# Tracing Mutations in a Nanobody Against the Antitoxin PasI

The target was PasI (RatB) from Sporomusaceae, the antitoxin component of the RatAB toxin-antitoxin module and a member of the ubiquitin-RnfH superfamily.

Target sequence: MKQITIEIQCRLPADKKTLSLQASPGATVAEVLAEAGLTGISEAIVVYNGQAVCPDDKLTADGVIIILPLLCGG

The binder was a 121-residue nanobody with this starting sequence: EVQLVESGGGTVQPGGSLRLSCEVSGTAIEIMLGGWDRQAPGKQRELVATIYISGEIVYADSVKGRFAISRDKDKNTVYLEMNNLKPEDTAVYYCDVITLNLITGRFEESWGQGTQVTVSS

Predicted starting complex, target first:
């Protein structure tokens, strides 16, 4: 089994969209976001299947990425 | 577990007002964002309004100036005040929240069961 399905929900005030793509197991968060055109998100929390993740973390299963704004000024 | 309690729907005449509420229950949770989608019969679900934990708000163009979203963080409740209602606003309104569990560090999206709003003369 070489492909996983990743749904990406961008929940940023300026950029709200949902898309789905196929990735190889072991692809990084950064790689999947780049394929989705979501590079350069420096002020966001990236959540993968309920857990906050870093750009170099790997995706191992089907799931959902949610992109949320950072809690600046809070 | 996170549970949503929706209220405030009903039937009004055109030009009327309603206030929807979405109370989020759960132990040690924080609302990262909250808002509503709506779905009219035979139509696709559409985003209506979103309020973020920062206080930033986004509206669909079709409701700007008529609807107002707000949050009461002491009650973990999000409100949608709907003014100058039109027949086109007739739909089931679904509360949508993303919460952070402050004990586990987990994020969760939750949807309400839906609240009927009917605008008819």
């Amino acid at each position: 089994m070489k492909q996983i399905t990743i749904e990406i929900q961008c929940r940023l005030p300026a950029d709200k969209k949902t898309l789905s793509l196929q990735a190889s197991p072991g692809a990084t968060v950064a790689e999947v976001l780049a394929e989705a055109g979501l590079t350069g998100i420096s002020e966001a929390i990236v959540v993968y299947n309920g857990q906050a993740v870093c750009p170099d973390d790997k995706l191992t299963a089907d799931g959902v990425i949610i992109i949320l704004p950072l809690l600046c000024g809070g | 577990e996170v549970q949503l309690v929706e209220s405030g729907g009903g039937t009004v005449q055109p030009g009327g007002s309603l206030r929807l509420s979405c109370e989020v229950s759960g132990t040690a949770i924080e609302i990262m964002l909250g808002g509503w989608d709506r779905q009219a019969p035979g139509k696709q679900r559409e985003l209506v309004a979103t309020i973020y934990i920062s206080g930033e708000i986004v509206y669909a163009d079709s409701v700007k100036g008529r609807f107002a979203i707000s949050r009461d963080k002491d009650k973990n409740t999000v409100y949608l005040e709907m003014n100058n209602l039109k027949p086109e606003d007739t739909a089931v309104y679904y509360c949508d929240v993303i919460t952070l569990n402050l004990i586990t560090g987990r994020f969760e999206e939750s949807w309400g069961q839906g609240t009927q709003v009917t605008v008819s003369s």

The target's site combined basic R11 and K16 with hydrophobic V47, I66, L68 and P69, all in strands, bordered by loop residues including P13, N49, G50 and L71. Numbering is sequential along each chain and follows no antibody scheme. All structures and changes in binding described here came from computation, not experiment.

At the start, the binder's CDR1 met target R11 and L71, while CDR2 reached R11, P13, K16, P69 and L71. In CDR3, D96 and E109 formed salt bridges with target R11, I98 and F107 covered the hydrophobic strand residues, and R106 reached the N49–G50 loop. Each mutant was made from the best design so far, called the baseline, and compared with it.

## 1. M32Y and V58E

With M32Y and V58E, predicted affinity stayed put. In CDR1, M32 had rested against target L71, whereas tyrosine also reached L68 and hydrogen-bonded to the backbone of P69 and L71. In CDR2, glutamate at 58 kept valine's contact with target P13, bonded to the A14 backbone and formed a salt bridge with K16.

Binder F107 also gained target I45, but L33 and Y52 lost their hold on target R11, which may have cancelled the gains. Neither mutation was kept.

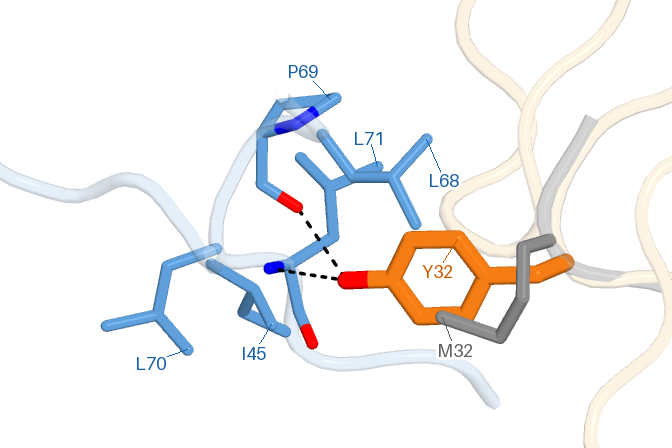
M32Y beside target L68, P69 and L71, with the old side chain in gray, the new one in orange and target residues in blue. The close-ups each come from a single predicted structure, whose polar contacts are dashed; the text follows the consensus of the predictions, so the two can differ.

## 2. L33Y and E109D

For L33Y with E109D, the computed call was better binding. Leucine at CDR1 position 33 had touched only target R11. The larger tyrosine kept that contact, reached L68 and hydrogen-bonded to K16. In CDR3, aspartate preserved the salt bridge to target R11 with a side chain one carbon shorter.

Either mutation could have been responsible, and the pair became the baseline.

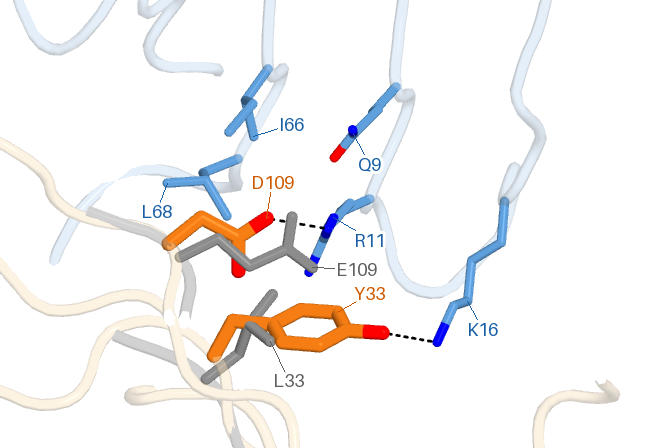
L33Y and E109D with target R11, K16 and L68.

## 3. Y33L and L100F

Upon Y33L and L100F, the modelled complex formed about as readily. Restoring leucine at 33 kept the contact with target R11 but gave up L68 and K16. CDR3 position 100 had no lasting contact with the target as either residue.

This suggested that tyrosine's extra contacts were worth little, although the second mutation blurred the comparison. The baseline stood.

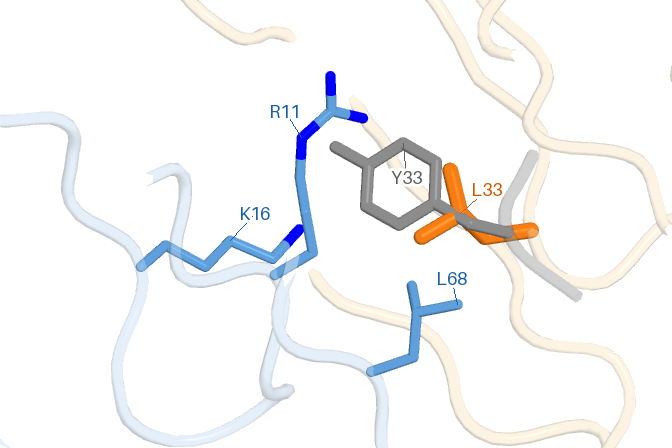
Y33L near target R11, K16 and L68.

## 4. T50L

When T50L was introduced, the predicted verdict was impaired binding. Threonine in CDR2 had hydrogen-bonded to target K16, which leucine, lacking a hydroxyl, only grazed. K16 instead formed salt bridges with binder D37 and D96, while binder L47, Y33 and F107 lost contact with target K16, L68 and G50, respectively.

A bulkier, nonpolar neighbor seemed to displace the lysine and loosen the surrounding fit. Threonine was retained.

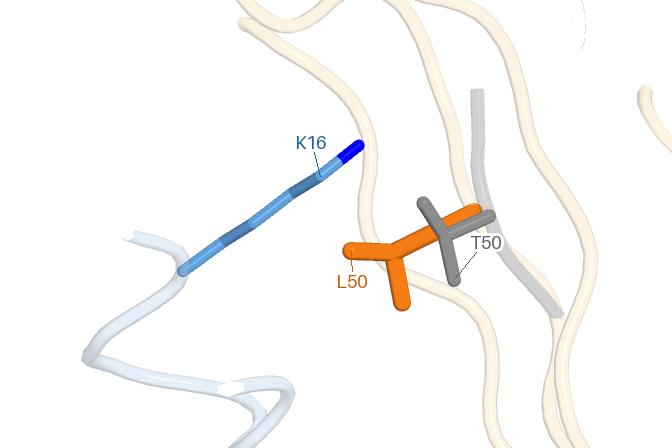
T50L beside target K16.

## 5. Y33M

Y33M left the expected affinity essentially where it was. Methionine lay against target R11 without tyrosine's contacts to L68 and K16. Binder Y52 picked up a hydrogen bond to K16, and I98 lost touch with target I66.

A flexible hydrophobic chain apparently served as well as a ring beside the arginine's hydrocarbon stem. With nothing gained, Y33 stayed.

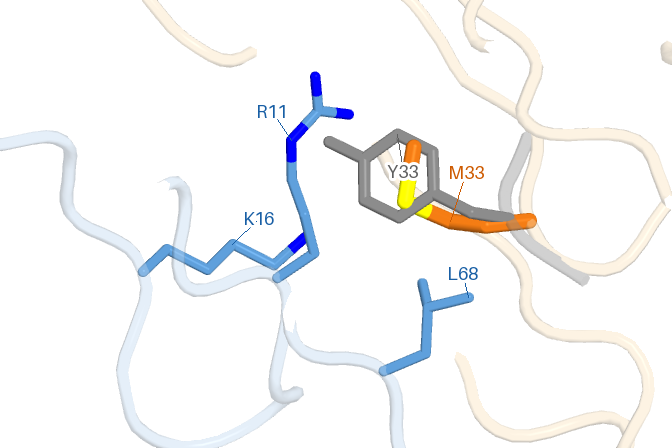
Y33M with target R11, K16 and L68.

## 6. Y52P

The prediction for Y52P was weaker binding. This CDR2 tyrosine had spanned target R11, P13 and P69 and hydrogen-bonded to the R11 backbone. Proline retained only the P69 contact.

Aromatic rings fit well against prolines and arginines, so losing both that surface and the hydrogen bond was a plausible cause. Proline may also have strained the loop. The mutation was discarded.

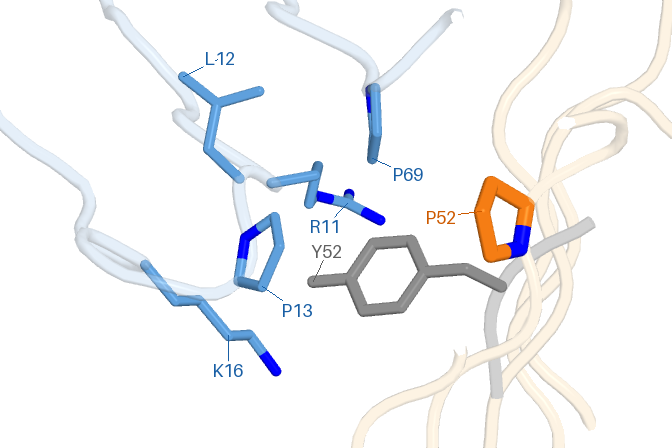
Y52P among target R11, P13 and P69.

## 7. M32Q and E56V

Upon M32Q and E56V, the complex was predicted to form more readily. Glutamine at 32 gave up methionine's contact with target L71 and found no stable replacement. At CDR2 position 56, valine touched target P13, as glutamate had.

Valine may have been a better partner for the nonpolar proline ring, but the contacts did not explain the gain or separate the two mutations. Both entered the baseline, whose model had binder Y52 against target K16 and no longer showed the bond from Y33 to that lysine.

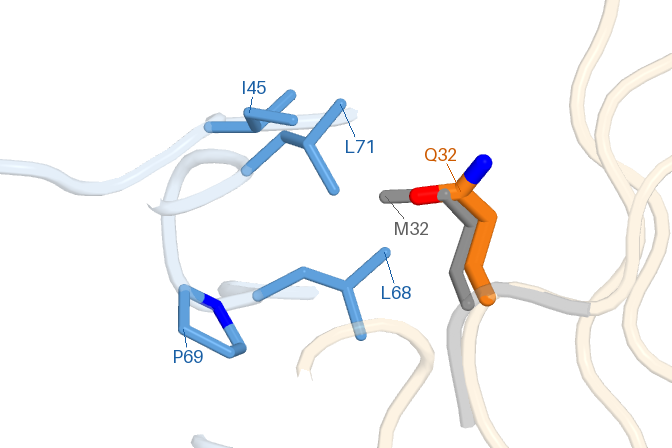
M32Q near target L68, P69 and L71.

## 8. V58I and D109S

With V58I and D109S, the modelled verdict was impairment. Isoleucine kept valine's contact with target P13, while serine exchanged the R11 salt bridge for a hydrogen bond to target Q9. Target K16 shifted from binder T50 and Y52 to Y33 and D37, and binder V56 lost P13.

Removing a negative charge beside R11 was a likely cost, though the extra bulk at 58 could have contributed. Neither mutation was carried forward.

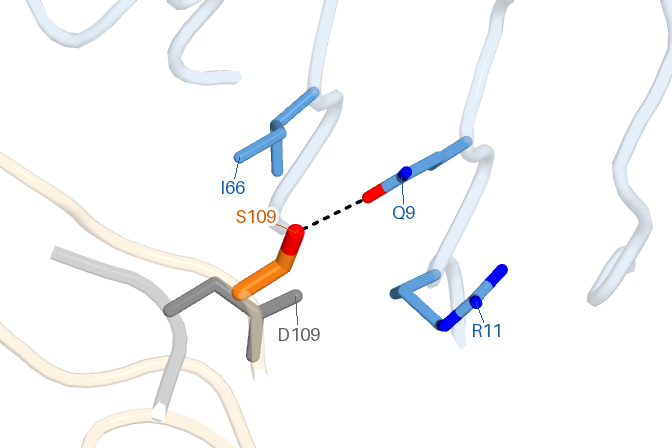
D109S with target Q9, R11 and I66.

## 9. Y33H

Y33H brought a large drop in predicted affinity. Histidine still touched target R11 but no longer reached L68.

That lost contact could hardly explain the drop, since methionine had also lacked it without penalty. Perhaps the more polar ring, which can take on a positive charge, was poorly suited to a spot near target R11 and K16. The baseline kept tyrosine.

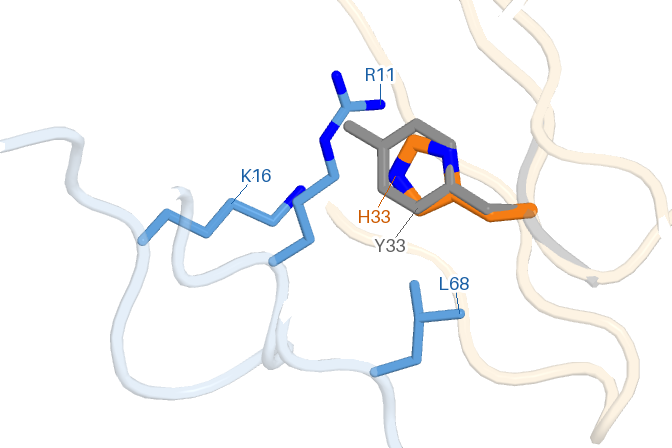
Y33H near target R11, K16 and L68.

## 10. G105D

For G105D, the computed call was no real difference. Glycine and aspartate at this CDR3 position both merely brushed target G50. The added charge found no partner, as might be expected at the rim of the interface, and the mutation was not kept.

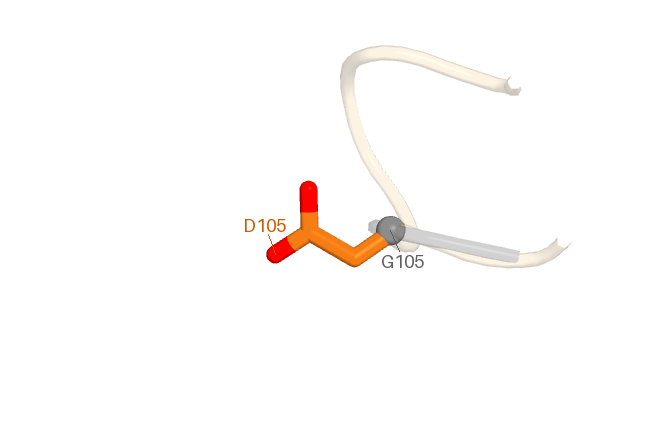
G105D, with no target residue close enough to be drawn.

## 11. D109E

Upon D109E, the modelled complex formed less readily. Both acids made a salt bridge with target R11, so the contacts alone did not distinguish them. The shorter aspartate may have held its charge in place with less flexibility to give up.

This single reversal suggested that E109D had contributed to the gain in mutant 2. D109 remained.

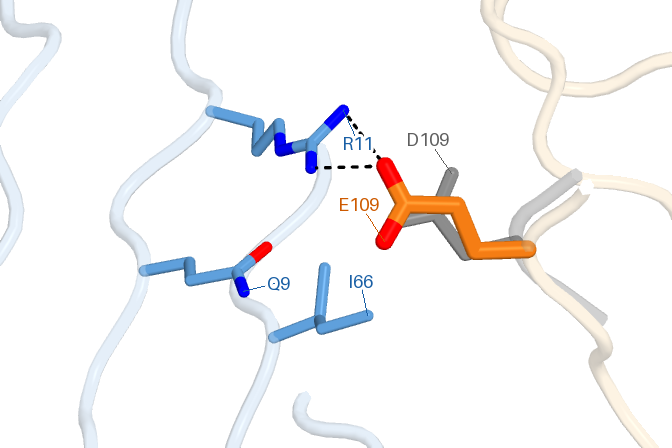
D109E beside target Q9, R11 and I66.

## 12. V58I and R106N

Introducing V58I and R106N impaired predicted binding. Isoleucine again simply touched target P13. In CDR3, R106 had lain along target G50 and hydrogen-bonded to the N49 backbone, whereas the shorter asparagine bonded to Q51. Binder Y33 regained its bond to target K16.

The long arginine may have gripped this loop better, but V58I could not be excluded as the cause. The baseline was unchanged.

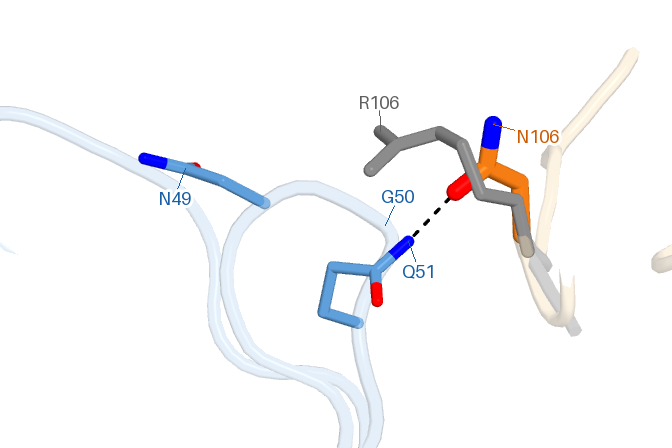
R106N at the target loop of N49, G50 and Q51.

## 13. Y33R

With Y33R, the expected affinity fell sharply. Tyrosine had touched target R11 and L68, but the mutant could not be placed reliably on the target, so its contacts were unknown.

A positive charge near target R11 and K16 would probably be repelled. Together with the leucine, methionine and histidine mutants, this pointed to a need for a neutral, largely hydrophobic residue at 33. Arginine was rejected.

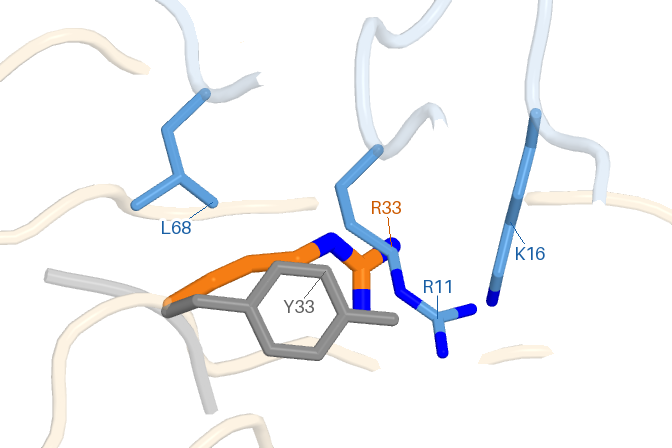
Y33R with target R11, K16 and L68.

## 14. R106F and D109N

The call for R106F with D109N was poorer predicted binding. Phenylalanine lay against target G50 and Q51 but could not supply arginine's bond to the N49 backbone. Asparagine, close to aspartate in shape but uncharged, lost the salt bridge and only skimmed target Q9, R11 and I66.

Target K16 again moved from binder T50 and Y52 to Y33 and D37, and V56 replaced I53 against target L71. Either lost polar interaction could have mattered, and both mutations were dropped.

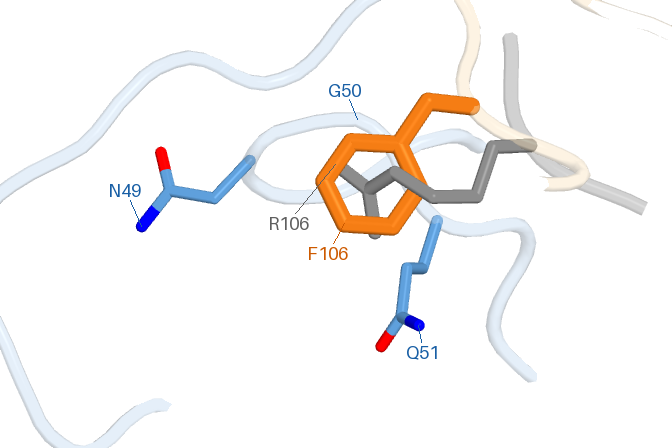
R106F beside target N49, G50 and Q51.

## 15. V58T

Upon V58T, the complex formed more readily in the prediction. Threonine resembles valine in shape, with a hydroxyl in place of one methyl group. It preserved the contact with target P13 while also touching and hydrogen-bonding to K16.

Binder T50 lost its own bond to K16, Y52 lost contact with that lysine, and Y33 lost target L68. The gain despite these losses suggested that 58 was a good position from which to hold the lysine. This mutant became the baseline.

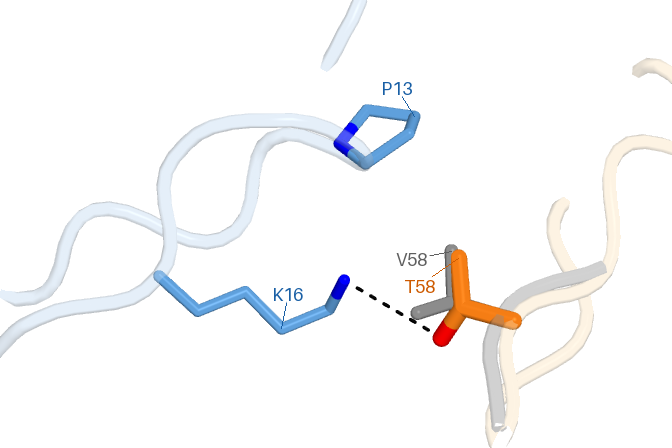
V58T with target P13 and K16.

## 16. Y33L and T58E

When Y33L and T58E were introduced, the computed verdict was impairment. Leucine touched target R11, as tyrosine had. Glutamate kept P13, bonded to the A14 backbone and replaced threonine's interactions with K16 by a salt bridge. Binder T50 and Y52 gained bonds to K16, but Y52 no longer rested against R11.

As in mutant 1, leucine at 33 and glutamate at 58 came with a weakened Y52–R11 contact, which may have outweighed the new charge pair. Neither mutation was kept.

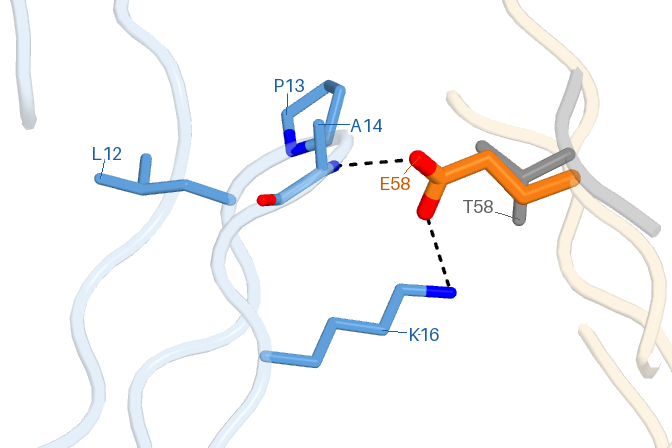
T58E near target P13, A14 and K16.

## 17. I53S and F107Y

After I53S and F107Y, predicted affinity held roughly steady. In CDR2, I53 had only skimmed target L71 and G74, and serine still skimmed L71. Tyrosine at 107 reproduced phenylalanine's contacts with target V47, G50 and L68, along with the backbone-to-backbone hydrogen bond to G50.

The ring appeared to do the work, with its added hydroxyl finding no partner. The baseline stood.

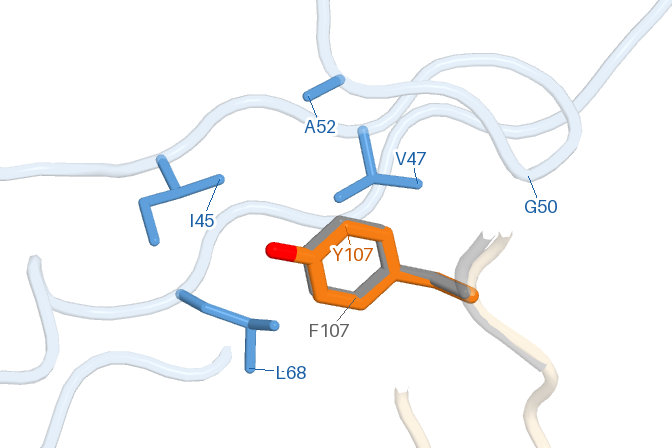
F107Y against target V47, G50 and L68.

## 18. D96Y and F107Q

For D96Y with F107Q, the computed call was much worse binding. The mutations removed the acid that had paired with target R11 and the ring that had covered V47, G50 and L68. No dependable bound arrangement emerged.

Tyrosine cannot form that salt bridge, and polar glutamine is a poor match for a hydrophobic patch, but their separate costs were unknown. Both were discarded.

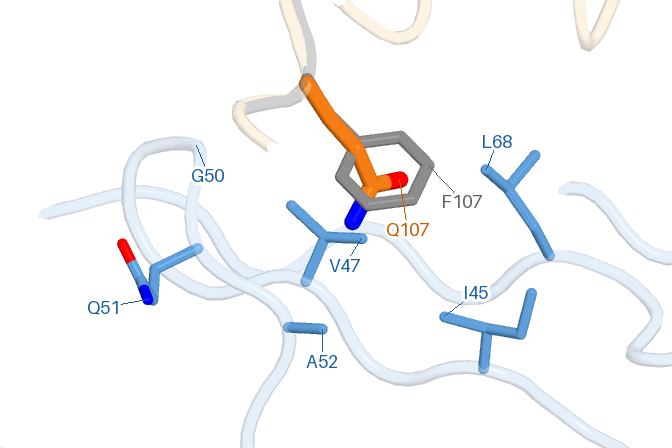
F107Q laid onto the earlier design's pose, near target V47, G50 and L68.

## 19. G105H

Upon G105H, the modelled complex formed about as readily as before. Histidine, like glycine and aspartate, made only glancing contact with target G50. The position again appeared to lie too far out to matter, and glycine stayed.

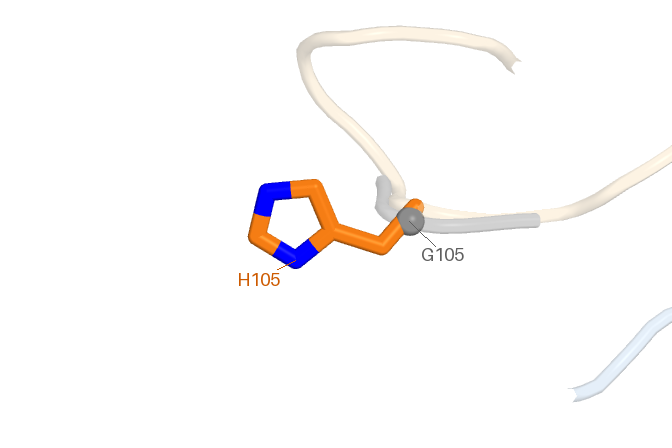
G105H, with no target residue near enough to be shown.

## The resulting design

The best design was mutant 15, which carried M32Q, L33Y, E56V, V58T and E109D. Its predicted binding was far better than that of the starting nanobody, and its interface was modelled with moderate confidence.

Final sequence: EVQLVESGGGTVQPGGSLRLSCEVSGTAIEIQYGGWDRQAPGKQRELVATIYISGVITYADSVKGRFAISRDKDKNTVYLEMNNLKPEDTAVYYCDVITLNLITGRFEDSWGQGTQVTVSS

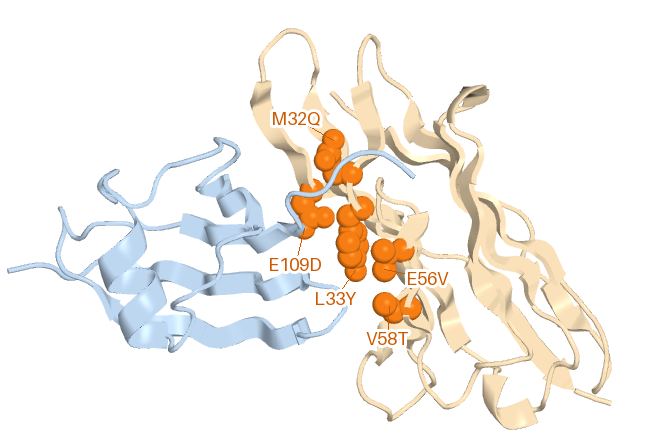
The whole final complex, with the target in pale blue, the binder in pale orange and side chains that differ from the start as orange spheres.

## What the target wanted from a binder

The predictions favored surrounding target R11 with acids and hydrophobic surface. Binder D96 and D109 supplied the charge, with aspartate preferred to glutamate at 109, while Y33, Y52 and I98 lay against the arginine. Position 33 accepted tyrosine, methionine and, in one pairing, leucine. Y52 also bonded to the R11 backbone and covered target P13 and P69.

Beside target K16, the models favored small hydroxyl-bearing residues, T50 and T58, with framework L47 alongside and V56 against neighboring P13. On the target's hydrophobic patch, I98 covered I66 and L68, and either phenylalanine or tyrosine at 107 covered V47 and L68. R106 and the backbone of 107 held the N49–G50 loop. Binder positions 53, 100 and 105 appeared to offer little.

The predictions argued most clearly against histidine or arginine at 33, leucine at 50 and proline at 52. Mutants that removed an acid at 96 or 109, the arginine at 106 or the ring at 107, or that put isoleucine at 58, also fared worse, though each carried a second mutation. Overall, the predictions favored preserving the fit around target R11 and K16 over simply adding salt bridges or hydrogen bonds.